User: What is the target, and where is its site?

Advisor: It is a bacterial DUF3883 domain-containing protein. The site is largely a C-terminal helix, with nearby strands, loops and shorter helical stretches. Every structure and effect on binding here comes from computation, not experiment.

User: The target sequence is: MSKRPEITKMLSLSIRRHINQRNDPRIYWAAEVTFDYGTSNAIRVDFMRFKPVNNTISGIEKGDFYCYEVKSSVEDFHSKNGHNFIGDFNYYVMTENVYRQVKNEIPYKVGVYVPGQKNCRGDWYELRSVKKAARKDRKRSVSEMLLMMFRSAAREIV

The starting 89-residue minibinder, our first reference, is: DDDDDDDDAEMMRLLRELNSSGSSRADQRRAYKRLRRLMRRNLRKFYRRVRRRRPDESAEEFRRKVRRALRLMAILMELLRYKLRQLQQ

The predicted pose of the binder on its target:
């Protein structure tokens, strides 16, 4: 029986693999990235990926942040949490069953990934895009986004 | 965790000062050096953790986590160092 914790684990593992499955040296990522902690405006992003255009300063400043929010159930989707779409491209990650139930409620610019083919060696799936994200104007600077990604990556180690 | 929260607030304060057009170059240079020092302090916490690695975590998994944090620090510091040099013009 698939319960919300098991679905959350599967979706989270799948998105971790999706973000940098080839260990591309130009890809940066972190999980559970927090902004404005300790204030009434605190937010947490489940997964954040940064892709610079290239390794130059200009390429870094022009790079894109991808934000992903895991929604393990319709109830989870309808909660207040996990709708902080602060990246240049923003996505929900959910099962196809949840997607079918909520597809008409998804904001125009927000994309959706769902599990596709199961990996034969693990409890994760290749993610399939069922709705494309549209570029959104990012309000936070590249330096602020990278700083908070660093802080999250550092906390994960300890 | 309370120390982590204090570091977050201080790092953000320093980042804002570094990016502020109203701060003197001397203040911005001091903010950069302080921020770099705080980020390095965060990394030293990882080294202490190496001696107490979790039983269910391989050495390779630990090294990947450290490398990921190091890469984020490096790219951020490169960006900020470049911005500091531009302000000198």
């Amino acid at each position: 029986m698939s319960k919300r914790p098991e679905i959350t684990k599967m979706l989270s593992l799948s998105i971790r693999r999706h973000i940098n499955q080839r260990n591309d040296p130009r890809i940066y990522w972190a999980a559970e990235v927090t902004f404005d902690y300790g204030t009434s405006n605190a937010i947490r992003v489940d997964f954040m990926r940064f892709k610079p255009v290239n390794n130059t300063i200009s390429g870094i400043e022009k790079g894109d942040f991808y934000c992903y929010e895991v929604k393990s159930s319709v109830e989870d989707f309808h909660s207040k949490n996990g709708h902080n779409f602060i990246g240049d491209f923003n996505y929900y990650v959910m099962t196809e069953n949840v997607y079918r139930q909520v597809k008409n409620e998804i904001p125009y610019k927000v994309g959706v990934y769902v599990p596709g083919q199961k990996n034969c060696r693990g409890d994760w799936y290749e993610l399939r895009s069922v709705k494309k994200a549209a570029r959104k104007d990012r309000k936070r600077s590249v330096s602020e986004m990278l700083l908070m990604m660093f802080r999250s990556a550092a906390r994960e180690i300890v | 965790d309370d120390d982590d929260d204090d570091d977050d607030a201080e790092m953000m304060r320093l980042l804002r000062e570094l990016n502020s057009s109203g701060s003197s170059r001397a203040d911005q240079r001091r903010a950069y050096k302080r921020l770099r020092r705080l980020m390095r302090r965060n990394l030293r916490k990882f080294y202490r953790r190496v001696r107490r690695r979790r039983p269910d975590e391989s050495a390779e998994e630990f090294r990947r986590k450290v490398r990921r944090a190091l890469r984020l620090m490096a790219i951020l510091m490169e960006l900020l160092r470049y911005k500091l040099r531009q302000l000198q013009q």

The first mutant has R to G at position 49 and F to Y at 62. Binder R49 and F62 both touch target I157, and R49 also reaches V158. Is affinity enhanced?

Advisor: No, predicted affinity is comparable, so the reference stays. G49 loses its hold on the target, while Y62 still meets I157. The arginine's contacts seem dispensable.

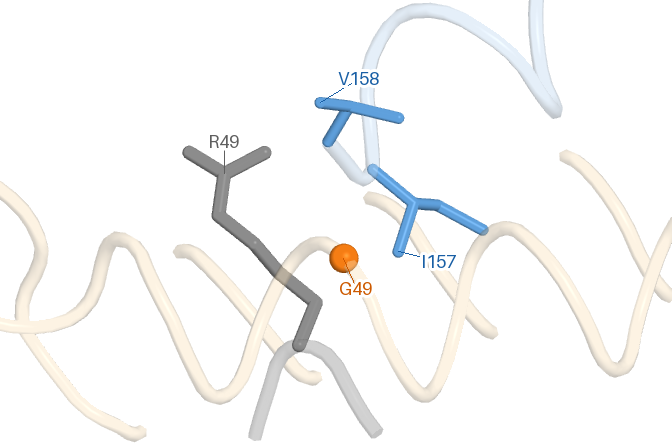
R to G at position 49 near target I157 and V158, with the old side chain gray, the new orange and the target blue. The close-ups each come from a single predicted structure, whose polar contacts are dashed; only those that persist from model to model count as bonds in the text.

User: Evaluate L to I at position 76 with E to D at 78. Binder L76 lies against target S143, L146 and L147; E78 grazes I57.

Advisor: There is no discernible predicted effect. I76 trades target S143 for F150, and D78 remains peripheral. This greasy patch apparently accepts either leucine or isoleucine.

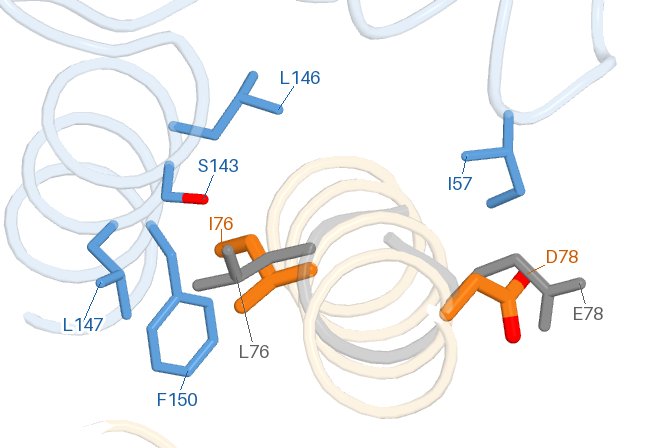
L to I at 76 and E to D at 78, with target I57, S143, L146, L147 and F150.

User: True or false: R to I at position 49 with L to M at 72 strengthens binding. Binder R49 contacts the target's tip, and L72 nestles among target Y28, M149 and F150.

Advisor: False; predicted binding gets much weaker. Neither new residue keeps a stable target contact. Since glycine was tolerated at 49, losing leucine's fit is the likelier cause, though neither replacement is isolated.

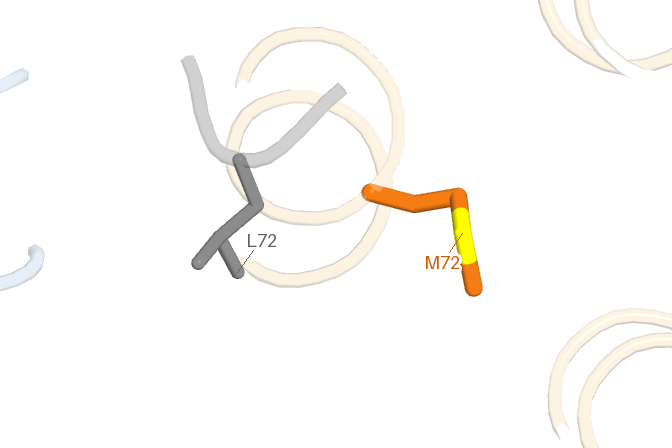
L to M at 72, with the old binder overlaid on the new pose and no target residue close enough to draw.

User: Do M to R at position 12 and L to M at 79 enhance affinity? Binder M12 touches target E144, L147 and M148; L79 touches I60, E61, V142 and S143.

Advisor: No, computed affinity is comparable. R12 turns to target D36 and the Y37 backbone, perhaps offsetting its lost packing. M79 keeps all its neighbors but S143.

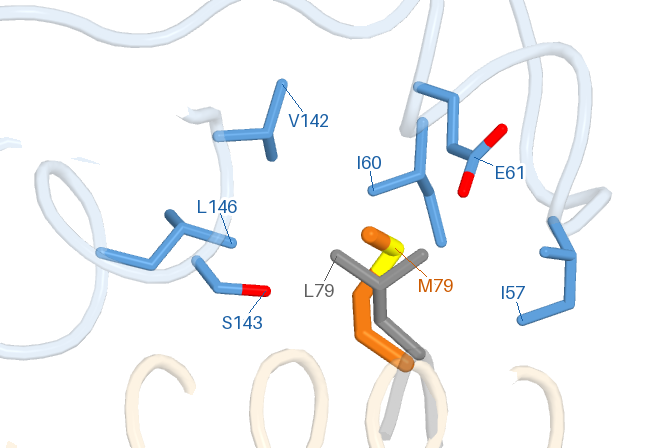
L to M at 79, with target I60, E61, V142 and S143.

User: Evaluate L to D at position 15 with R to F at 68. Binder L15 covers target S143, E144 and L147. R68 hydrogen-bonds to the target's W29 backbone and pairs with E156, though near positive R16.

Advisor: Predicted affinity decreases sharply. D15 hydrogen-bonds to target S141 but brings negative charge beside E144. F68 rests on target Y28 and W29 without arginine's polar links. Either replacement could be responsible.

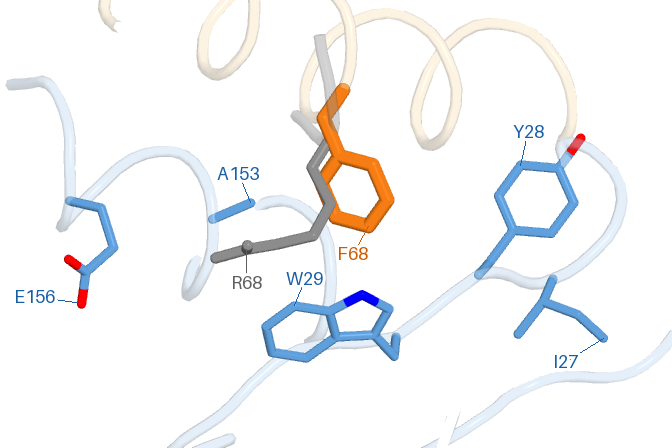
R to F at 68, with target Y28, W29 and E156.

User: True or false: R to G at position 49 with L to F at 79 strengthens binding. Binder R49 meets target I157 and V158, and L79 sits by I60 and V142.

Advisor: False; modelled binding is essentially unchanged. G49 again gives up its contacts, while F79 gains target I57 and loses S143. Position 79 seems to accommodate various hydrophobic shapes.

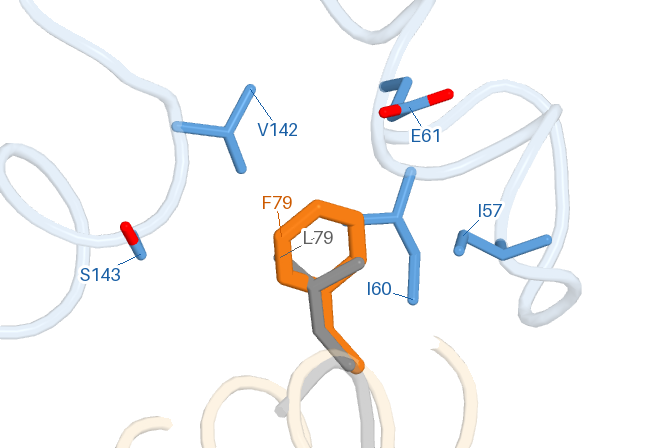
L to F at 79, with target I57, I60, E61 and V142.

User: Do N to E at position 19 and R to A at 64 enhance affinity? Binder N19 hydrogen-bonds to target S143; R64 has no lasting target contact.

Advisor: Yes, predicted affinity is enhanced, and this mutant becomes the reference. E19 keeps the bond, A64 stays off the target, and binder F46 now reaches target R155. A carboxylate may accept the serine's hydrogen bond better, or alanine may steady the helix; the contacts don't settle it.

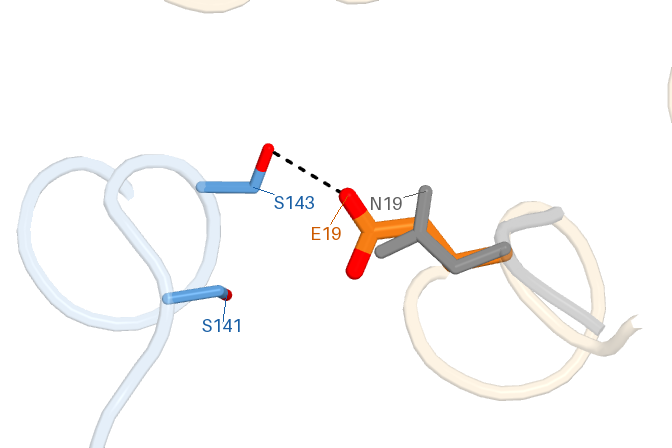
N to E at 19, with target S141 and S143.

User: Evaluate D to E at position 5 with Q to R at 28. Binder D5 touches and hydrogen-bonds to target Y37; binder Q28 lies off the interface.

Advisor: The predictions show no discernible effect. E5 loses the hydrogen bond but lies against target Y37 and G38, possibly an even trade. Binder R28 remains uninvolved.

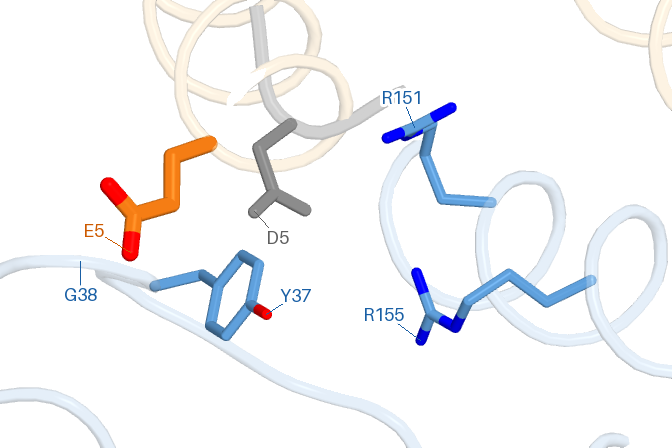
D to E at 5, with target Y37 and G38.

User: True or false: K to R at position 65 with E to M at 78 strengthens binding. Binder K65 leans on target E156 and I157, and E78 on I57.

Advisor: False; predicted binding is about the same. R65 hydrogen-bonds to the backbone of target E156 and I157, but binder F62 loses I157, and M78 only brushes the surface. Gains and losses may cancel.

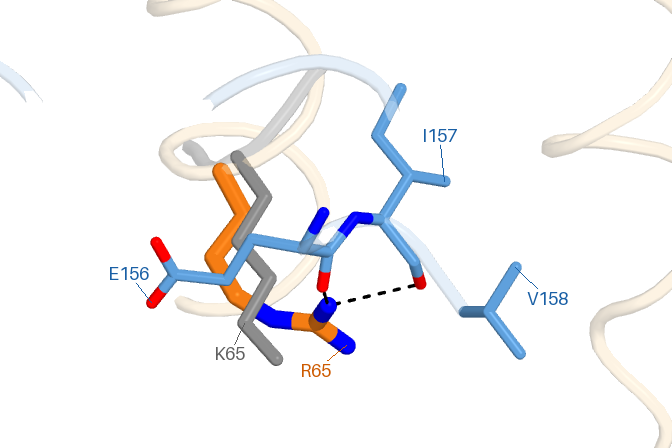
K to R at 65, with target E156, I157 and V158.

User: Do R to I at position 71 and L to Y at 72 enhance affinity? Binder R71 bonds to the target's P25 backbone and touches Y28; L72 contacts target Y28, M149 and F150.

Advisor: No, computed affinity is diminished. I71 keeps only target Y28. Y72 adds target W29 and A153, yet binder I75 and L79 each lose a neighbor. The larger ring may displace the helix, or the lost backbone bond may matter.

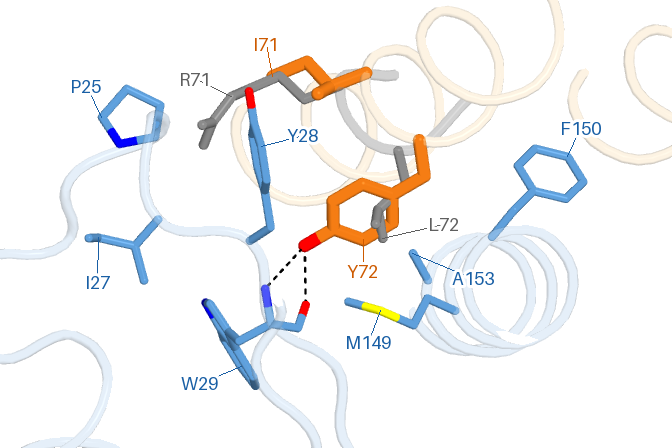
R to I at 71 and L to Y at 72, with target P25, Y28, W29, M149, F150 and A153.

User: Evaluate L to E at position 15 with F to A at 46. Binder L15 covers target S143, E144 and L147; F46 spans A154, R155 and V158.

Advisor: Predicted affinity decreases. E15 keeps those neighbors and adds hydrogen bonds, but A46 touches only target I157. Placing charge against L147 and removing the ring are both plausible costs.

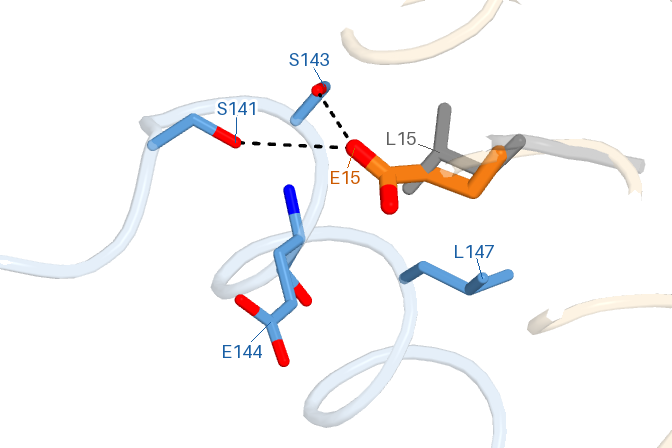
L to E at 15, with target S141, S143, E144 and L147.

User: True or false: V to M at position 50 with A to Y at 69 strengthens binding. Binder V50 touches target I157 and V158, and A69 faces A153.

Advisor: False; modelled binding gets weaker. M50 loses contact. Y69 spreads over target F150, A153 and A154, while binder F46 loses A154 and R155, suggesting that the added bulk crowds it out.

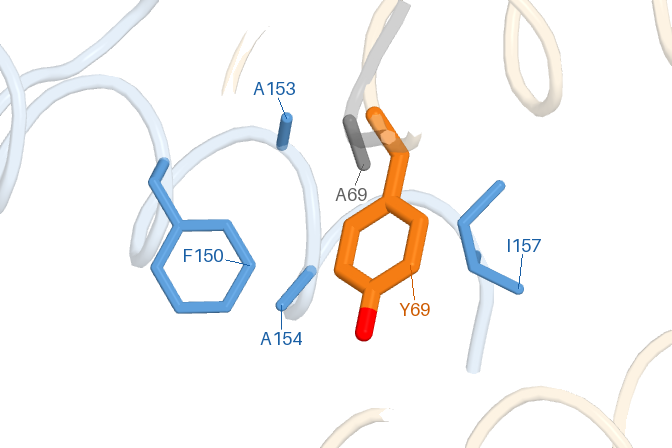
A to Y at 69, with target F150, A153 and A154.

User: Do F to Y at position 46 and I to L at 75 enhance affinity? Binder F46 lies across target A154, R155 and V158; I75 contacts target Y28, F50, I60 and L146.

Advisor: Yes, predicted affinity is enhanced, making this the new reference. Both positions keep their neighbors. Y46 adds a hydrogen bond to target R155, which binder D4 and D5 now engage too. That network may help, as may leucine's fit; their shares can't be separated.

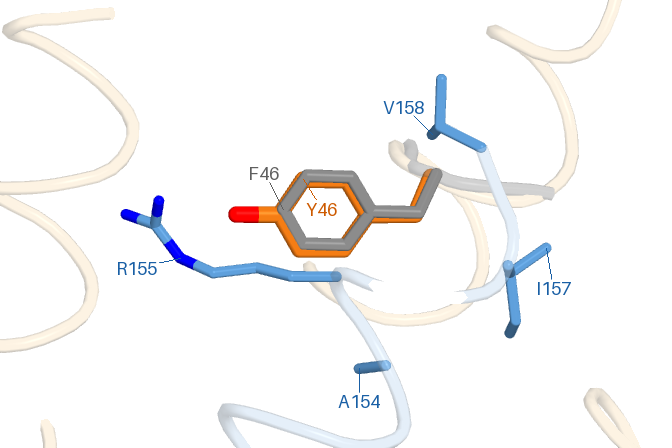
F to Y at 46, with target A154, R155 and V158.

User: Evaluate E to K at position 78 with Y to G at 82. Both original binder residues rest on target I57.

Advisor: No effect is discernible in the prediction. K78 reaches target I60 and the N55 backbone, while G82 hardly meets I57. This edge appears permissive.

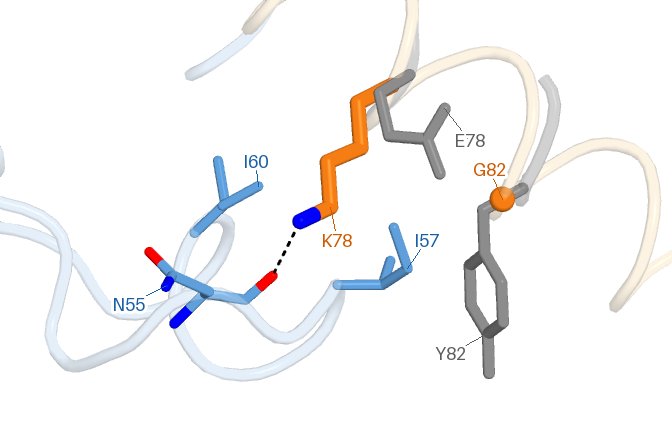
E to K at 78 and Y to G at 82, with target N55, I57 and I60.

User: True or false: L to M at position 15 with Y to I at 46 strengthens binding. Binder L15 touches target S143, E144 and L147; Y46 covers A154, R155 and V158, hydrogen-bonding to R155.

Advisor: False; predicted binding gets far weaker. M15 loses target E144. I46 touches only A154 and I157, and binder D4 also releases R155. The missing ring and hydroxyl may explain this, but methionine could contribute.

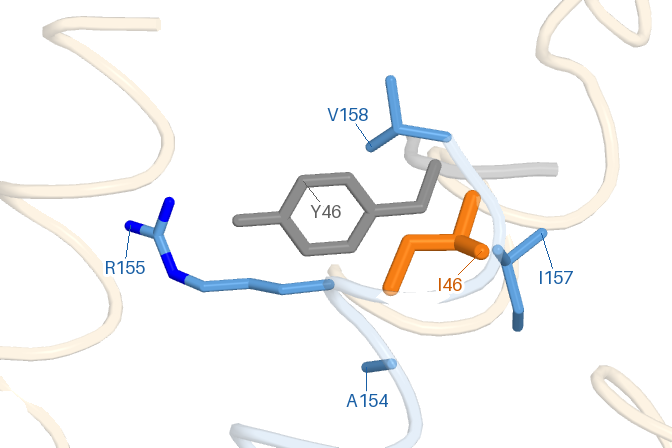
Y to I at 46, with target A154, R155, I157 and V158.

User: Which design is best overall?

Advisor: The one carrying N to E at position 19, F to Y at 46, R to A at 64 and I to L at 75. It is predicted to bind far better than the start, with a confidently modelled interface.

Its sequence is: DDDDDDDDAEMMRLLRELESSGSSRADQRRAYKRLRRLMRRNLRKYYRRVRRRRPDESAEEFRAKVRRALRLMALLMELLRYKLRQLQQ

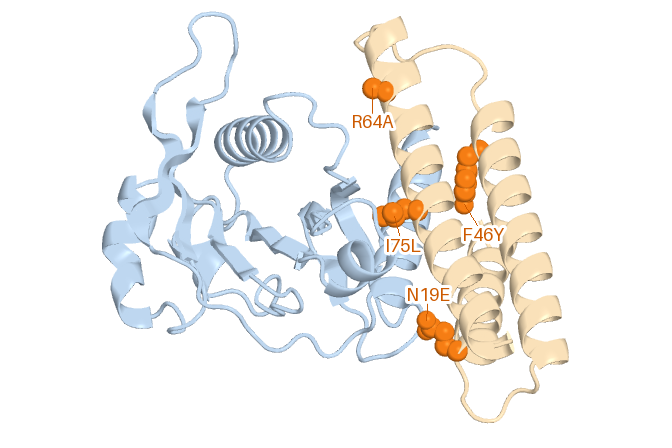
The final complex, with the target pale blue, the binder pale orange and the changed side chains as orange spheres.

User: What does this target want from a binder?

Advisor: The predictions favor a hydrophobic core against target Y28, L146, L147 and F150, supplied by binder L15, L72, L75 and L76. They favor an aromatic at 46, with tyrosine bonding to target R155, and small A69 opposite A153. Around that core, the best design places acidic D5 and D8 near target R155, E19 at S143, and R68 and R71 against the target's backbone.

Binder positions 49, 78 and 82 look forgiving, and 79 accepts several hydrophobic residues. The predictions discourage acids at 15, losing the ring at 46, bulk at 69, and replacing L72, R68 or R71, although each of those warnings rests on paired replacements.